# Residue replacements in a nanobody against a bacterial YCII-related domain protein

The starting design is a 120-residue nanobody (VHH) modelled against a bacterial YCII-related domain-containing protein.

Target sequence: MRFMMLMIPLGYENAPPDVQLDPERVAAMMRYNEALKDAGVLITLDGLHPPSMGARVSFATGVPVVTDGPFVEAKEVLGGYWMIEVASREEAIAWAKKCPASPNEIIEIRQVQEMSDFPPDVQQAAAGLEELKK

Starting design: QLQLQESGPGLVKPSETLSLTCTVSGGSILTGGYLQSWIRQPPGKGLEWIGHIYSSRSTYYNPSLKNRVTISVDTSKNQFSLKLSSVTAADTAVYYCARLTSIMFAITSRGQGTLVTVSS

Backbone model:
Amino acid sequence: MRFMMLMIPLGYENAPPDVQLDPERVAAMMRYNEALKDAGVLITLDGLHPPSMGARVSFATGVPVVTDGPFVEAKEVLGGYWMIEVASREEAIAWAKKCPASPNEIIEIRQVQEMSDFPPDVQQAAAGLEELKK
Amino acid sequence: QLQLQESGPGLVKPSETLSLTCTVSGGSILTGGYLQSWIRQPPGKGLEWIGHIYSSRSTYYNPSLKNRVTISVDTSKNQFSLKLSSVTAADTAVYYCARLTSIMFAITSRGQGTLVTVSS
Repeated sequence: MRFMMLMIPLGYENAPPDVQLDPERVAAMMRYNEALKDAGVLITLDGLHPPSMGARVSFATGVPVVTDGPFVEAKEVLGGYWMIEVASREEAIAWAKKCPASPNEIIEIRQVQEMSDFPPDVQQAAAGLEELKK
Repeated sequence: QLQLQESGPGLVKPSETLSLTCTVSGGSILTGGYLQSWIRQPPGKGLEWIGHIYSSRSTYYNPSLKNRVTISVDTSKNQFSLKLSSVTAADTAVYYCARLTSIMFAITSRGQGTLVTVSS
């Protein structure tokens, strides 16, 4: 089962780029990332720039509308993610609990959809598309 | 394409100062949200974080090395440097310069590494 662990640093939308961090936490986070890799559960990870460097494309009007960040009233913004492969949701939570996160950081755990999660008619329709991508 | 390249002596005598330079091309060391970082891997061991420097010139060091480490930047050459004083055989490792993300501390770019041996 694949899960995303979504890092949500509260206040990231307003954080200065040079926030001083606890050096021991940096070392602990690097060890945590290595532990995920050594356990064979880490598919990938990356950091995200703050929303002020991002954009949204909205379709509510019937045409695409671009809005540059930061976004009005956005409170819980993504700072980065891990993608992991584990046996269960409980295992994903256990990994997230080991993260040396600071008190203002939240890890949201979301299961990645697999083809087996869809009805058989959807699976049969999508199978032809996989062959065309080759 | 961002590229990082380590340079410096591969052999350092005990009690002397290890000195390395990282040359960055294809991107600025002043780009916000990234940490210009030094990491090392001792023989047969995992990665050890040495320290990093922000675009503001603020520095953070591993507490186990704090009194021996200096990281500095030369913006005119797009370079940052490591000095590790009073080295011993325990400081023998492959040294990497790297760019890390500020939240996840994920390695986004890394040099190929340089072996530094501490030997008499």

Residues are numbered sequentially along each chain, without an antibody numbering scheme. All structures and outcomes here are computed predictions, untested by experiment.

The binder's CDR3 lies across the target's strands and adjoining helices, presenting the hydrophobic run I103, M104, F105 and A106. Binder framework residue W49 rests on the target helix bearing V26, A27 and M30. CDR2 meets the target loop around D18, and Y34 in CDR1 hydrogen-bonds to target H49. Each design is built from and compared with the reference, the best design so far, initially the starting one.

## M104->I

Binder M104 lies against target M7, D46, G80, Y81 and W82, and its backbone hydrogen-bonds to target N33. With isoleucine, the modelled interface is essentially unchanged, and the reference stays. I104 keeps these contacts and adds target L45, suggesting that either hydrophobic side chain fits.

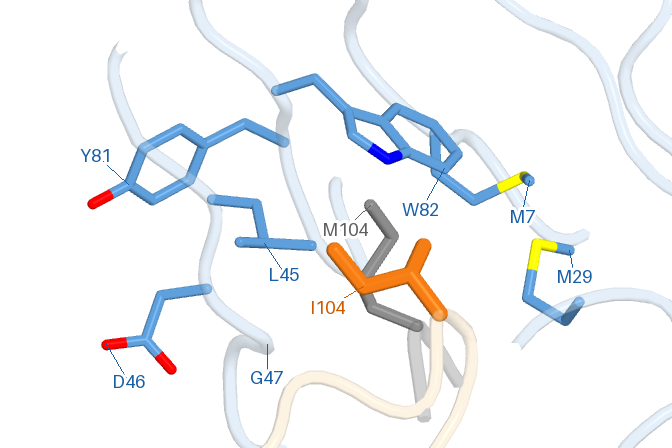
M104->I near target M7, L45 and W82, with the old side chain gray, the new one orange and target residues blue. Dashes in these pictures mark polar contacts in a single prediction; a bond that most other predictions lack is treated as absent in the text.

## Y34->W and F105->R

Binder Y34 bonds to target H49, while binder F105 rests on target R25, V26 and M29. The modelled interface deteriorates sharply, and no reliable pose emerges. Losing the tyrosine hydroxyl or bringing positive charge near target R25 could each be responsible.

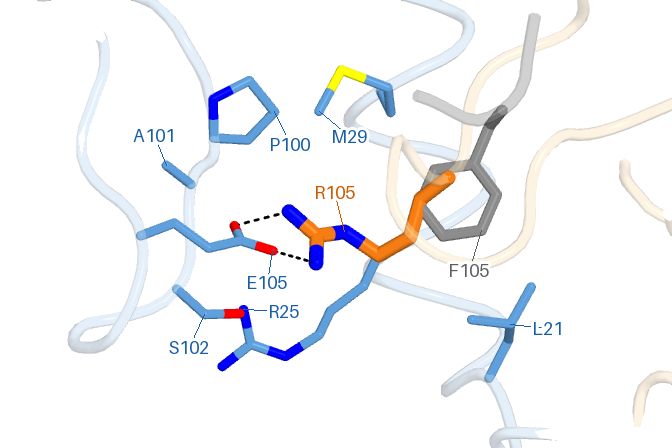
F105->R near target L21, R25 and M29.

## S58->Q and T101->N

Binder S58 grazes target Q20, and binder T101 sits against target G47. Under this pair the modelled interface deteriorates. The binder's placement is uncertain, so new contacts cannot be assigned. Asparagine may fit the strand less well than threonine, but neither replacement is isolated.

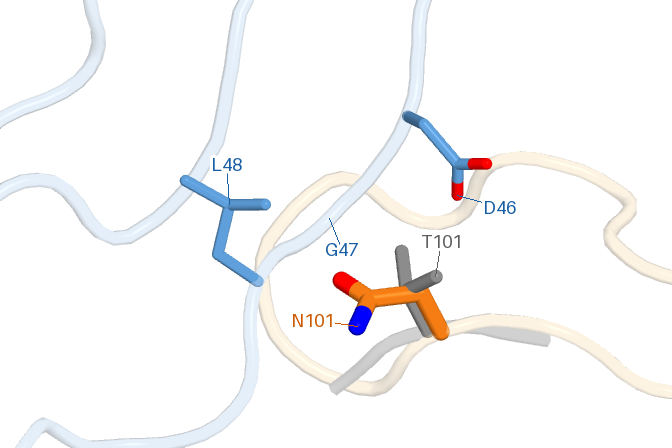
T101->N beside target D46, G47 and L48.

## Y54->N, S102->F and I103->F

Binder Y54 contacts target D18 and bonds to the target V19 backbone. Binder S102 brushes target L21, and binder I103 meets target P9, Y12 and G79. The modelled interface holds about level, and nothing is carried forward. N54 hydrogen-bonds to target D18, F102 covers target P17, D18 and L21, and F103 keeps isoleucine's partners. Both rings appear to be accommodated, although gains and losses may cancel.

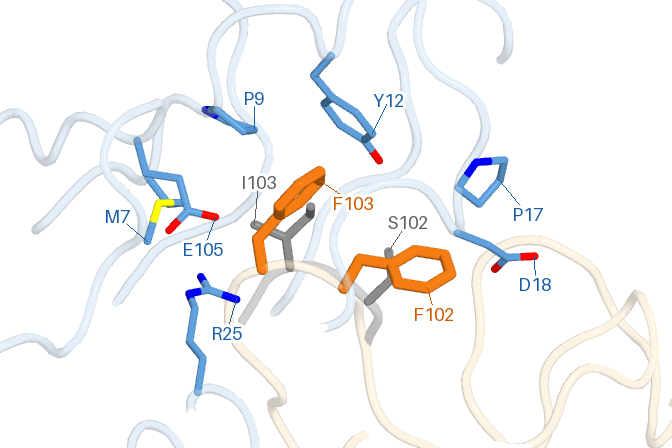
I103->F and S102->F near target P9, Y12, P17 and D18.

## I103->L and F105->Y

Binder I103 touches target P9, Y12 and G79, and binder F105 touches target R25, V26 and M29. The modelled interface deteriorates, leaving no dependable pose. Although both replacements are conservative, shifted branching or a hydroxyl in largely nonpolar surroundings may disturb the fit.

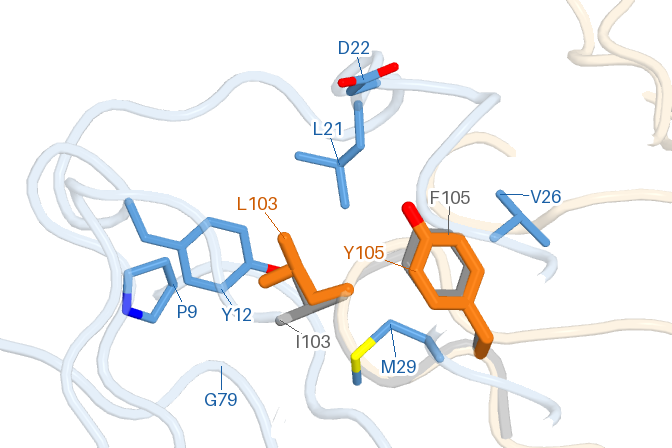
F105->Y and I103->L near target P9, Y12, V26 and M29.

## S55->Y and I103->F

Binder S55 only skims target D18, whereas binder I103 sits against target P9, Y12 and G79. A large deterioration of the modelled interface follows, with no trustworthy placement. Because F103 is tolerated in an earlier combination, crowding by Y55 is the likelier cause, though this remains an inference.

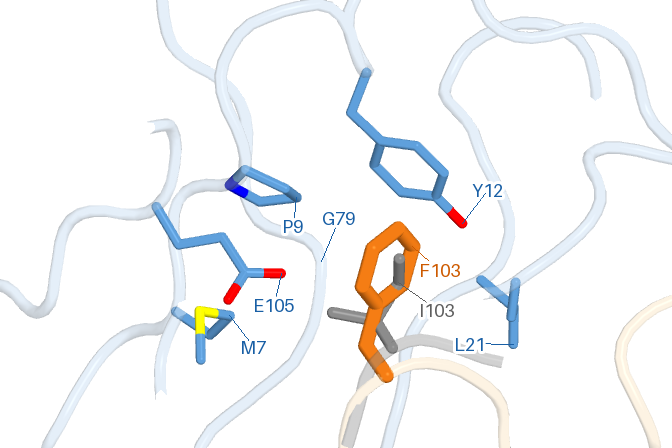
I103->F near target P9, Y12 and G79.

## G32->S, G33->W and S102->Y

All three binder residues make only marginal contact: G32 with target P17 and H49, G33 with target P17, and S102 with target L21. The modelled interface improves, and this design becomes the reference.

W33 spreads over target Y12, A15, P16, P17, H49 and P50. Y102 lies on target P17 and V19 and hydrogen-bonds to the backbone of that proline, while S32 remains peripheral. In the binder framework, L47 gains contact with target E34 and I39 leaves target M30. Aromatic rings stack well against prolines, so covering this surface plausibly explains the gain, although no single replacement can be credited.

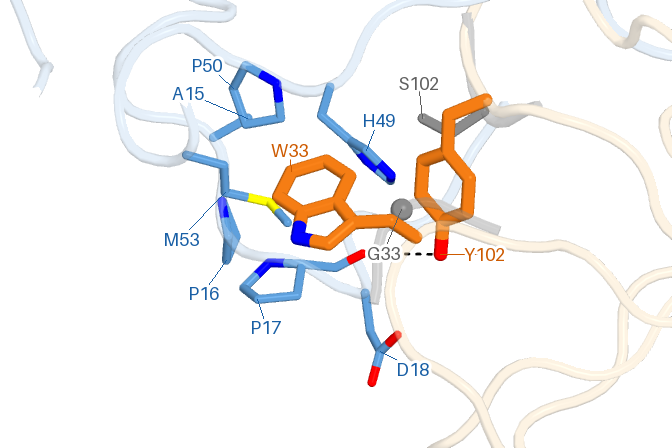
G33->W and S102->Y near target P16, P17, H49 and P50.

## W33->L, L100->D and M104->E

Binder W33 covers the target's proline-rich patch, binder L100 grazes target M30, and binder M104 occupies the site around target M7, Y81 and W82. The modelled interface deteriorates severely, and the pose is unresolved. Burying a carboxylate among nonpolar residues and beside target D46 is probably costly, and the other replacements may contribute.

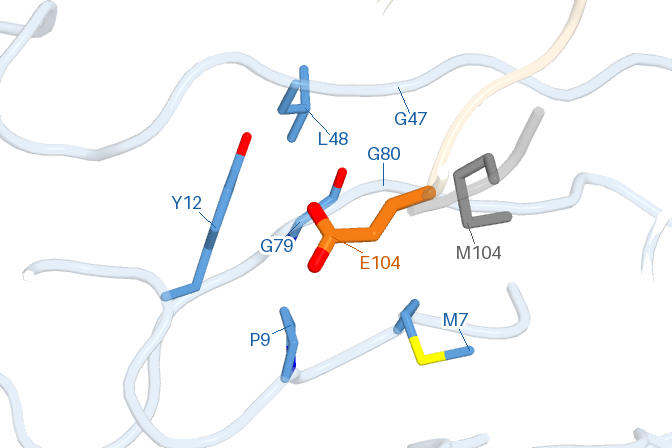
M104->E, laid onto the earlier design's pose, near target M7, G47 and G80.

## Y54->N and M104->I

In the current reference, binder Y54 hydrogen-bonds to the target L21 backbone, and binder M104 still lies among target M7, Y81 and W82. Here the modelled interface improves greatly, and both replacements enter the reference.

I104 adds target L45 and loses target G47, while N54 only brushes target D18. Binder L35 and Y102 now reach target L21, although binder S55 loses a hydrogen bond to target D18. Removing the bulky tyrosine may let the target loop settle against the binder. Both replacements appear earlier in neutral designs, so the benefit seems to depend on their pairing or on the aromatic residues acquired since.

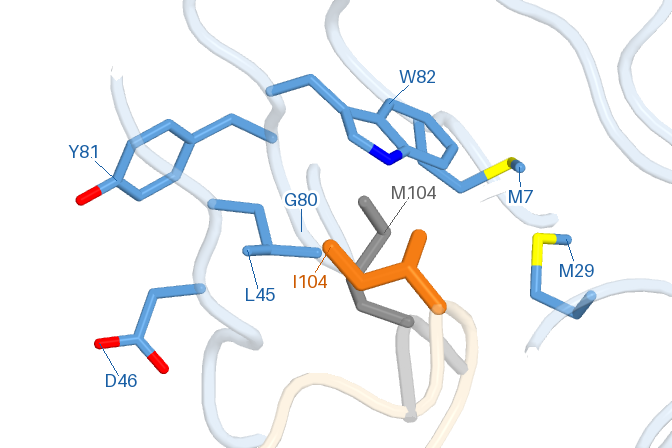
M104->I near target M7, L45, Y81 and W82.

## Y60->H and Y102->R

Binder Y60 rests on target Q20 and L21, and binder Y102 on target V19 and L21. The modelled interface shows little change, so the reference stands. H60 hydrogen-bonds to target Q20 and touches target L21 and P23, while R102 bonds to the backbone of target P16 and P17. Binder W33, however, loses target Y12, A15 and P16, which may offset the new bonds.

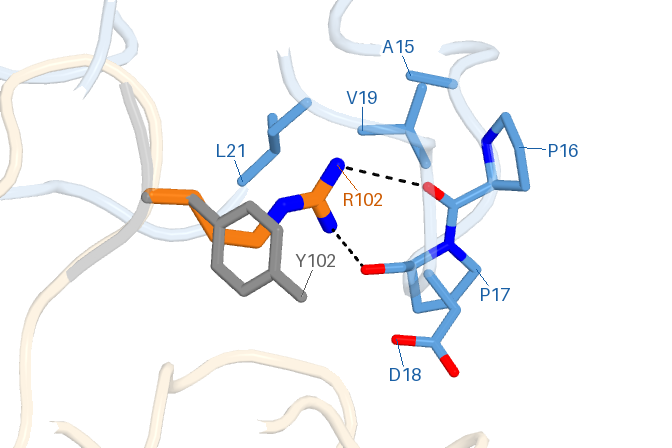
Y102->R beside target P16, P17 and V19.

## T101->Y

Binder T101 contacts target G47 on a strand. With tyrosine, the modelled interface deteriorates markedly. Y101 touches target G47, L48 and H49 and hydrogen-bonds to target Y12 and the backbone of target L48 and H49, while binder W33 loses target A15 and M53. These contacts do not readily explain the result, though the large ring may displace neighbouring loops.

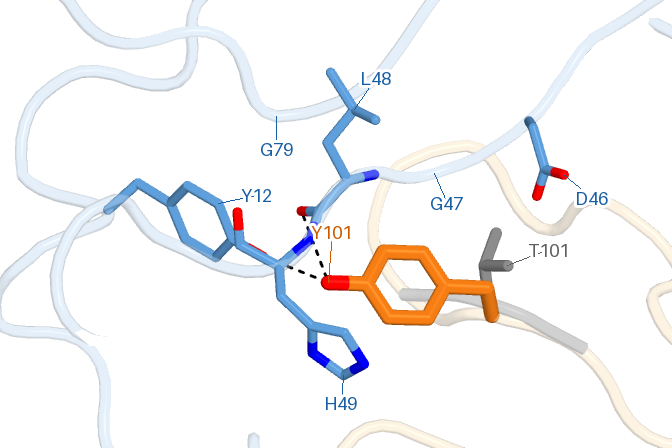
T101->Y near target Y12, G47, L48 and H49.

## I103->T

Binder I103 now meets target M7, P9, Y12 and G79. The modelled interface deteriorates with this replacement. T103 gains a hydrogen bond to the target G79 backbone but gives up target M7 and P9. Binder Y34 also loses its bond to target H49, and binder L35 its contact with target L21. The polar bond apparently cannot repay the lost hydrophobic packing.

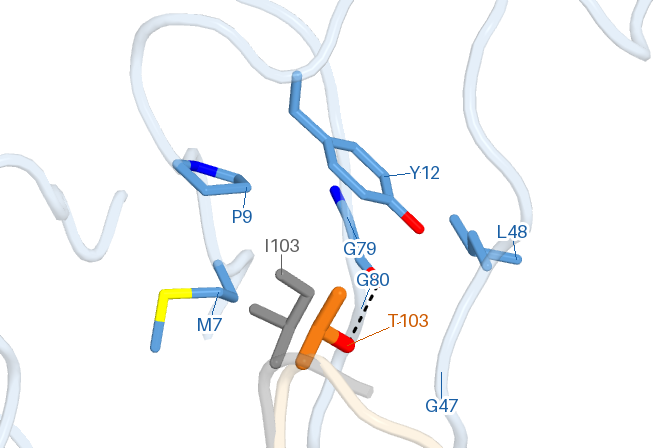
I103->T near target M7, P9, Y12 and G79.

## Y60->N

Binder Y60, in CDR2, leans on target Q20 and L21. Asparagine improves the modelled interface and joins the reference. N60 hydrogen-bonds to the target L21 backbone and contacts target P23. A short amide probably suits this stretch of backbone better than a large ring does.

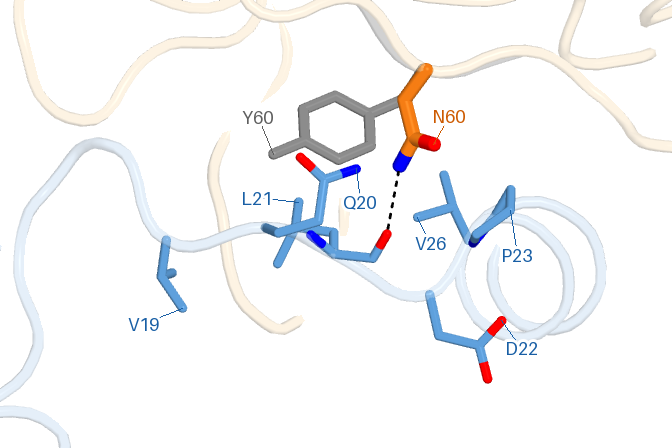
Y60->N beside target Q20, L21 and P23.

## N60->F

Binder N60 bonds to the target L21 backbone and touches target P23. With phenylalanine, the modelled interface deteriorates. F60 returns to tyrosine's partners, target Q20 and L21, and cannot form the hydrogen bond, supporting the inference that this bond matters.

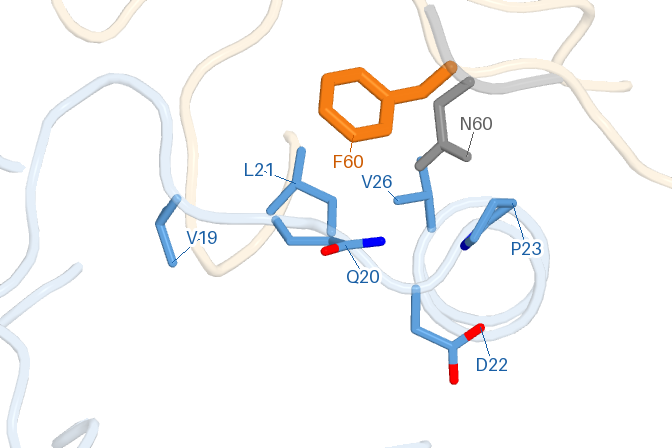
N60->F beside target Q20, L21 and P23.

## S32->T, Y34->R and N60->F

Binder S32 touches target P17, binder Y34 rests on target H49, and binder N60 bonds to the target L21 backbone. The combination makes the modelled interface deteriorate. T32 keeps target P17, R34 scarcely reaches target H49, and F60 again lacks the bond. F60 is unfavourable alone and could account for the result, leaving the other effects uncertain.

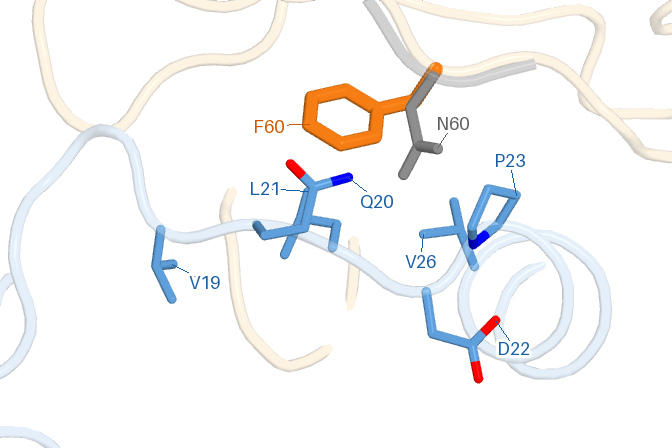
N60->F near target Q20, L21 and D22.

## S32->R, L35->I and Y102->T

Binder S32 meets target P17, and binder L35 meets target L21. Binder Y102 covers target V19 and L21 and bonds to the target P17 backbone. The modelled interface deteriorates. R32 retains target P17, but I35 makes no consistent contact and T102 merely grazes target Y12. Lost packing around target L21 is the likely cause, though it cannot be assigned to one replacement.

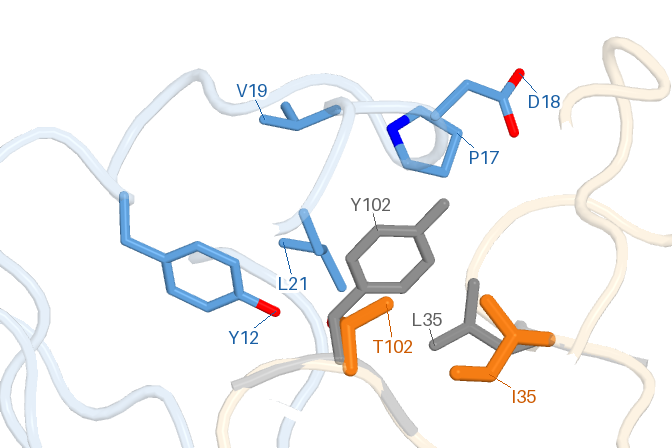
Y102->T and L35->I near target Y12, V19 and L21.

## G32->S, G33->W, Y54->N, Y60->N, S102->Y and M104->I together

The best design overall carries these six replacements: QLQLQESGPGLVKPSETLSLTCTVSGGSILTSWYLQSWIRQPPGKGLEWIGHINSSRSTNYNPSLKNRVTISVDTSKNQFSLKLSSVTAADTAVYYCARLTYIIFAITSRGQGTLVTVSS

Its modelled interface is greatly improved over the start and is predicted with confidence.

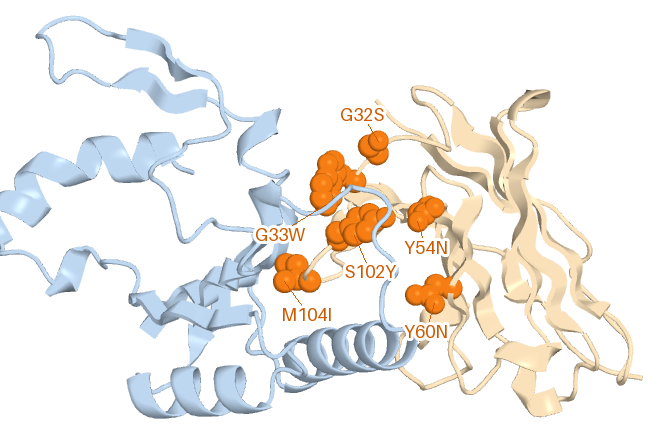
The whole final complex, with the target pale blue, the binder pale orange and side chains that differ from the start as orange spheres.

The predictions favor a hydrophobic CDR3 core. Binder I103 meets target M7, P9 and Y12, binder I104 fills the site around target L45, Y81 and W82, where methionine also fits, and binder F105 meets target L21, V26 and M29. Alongside, binder W49 rests on the target helix and binder Y34 on target H49.

Around this core, they favor enclosing the target loop from A15 to L21. The binder does so with aromatic W33 and Y102, aliphatic L35 and small polar CDR2 residues, notably N60 with its bond to the target backbone.

They disfavor a bulky ring at binder position 101, a small polar residue at 103 and phenylalanine or tyrosine at 60. Combined replacements also argue, less directly, against charge at binder positions 100, 104 and 105 and against shrinking the side chains at 33 and 102. Added hydrogen bonds bring no predicted gain in the designs where they come at the expense of packing by binder W33 or I103.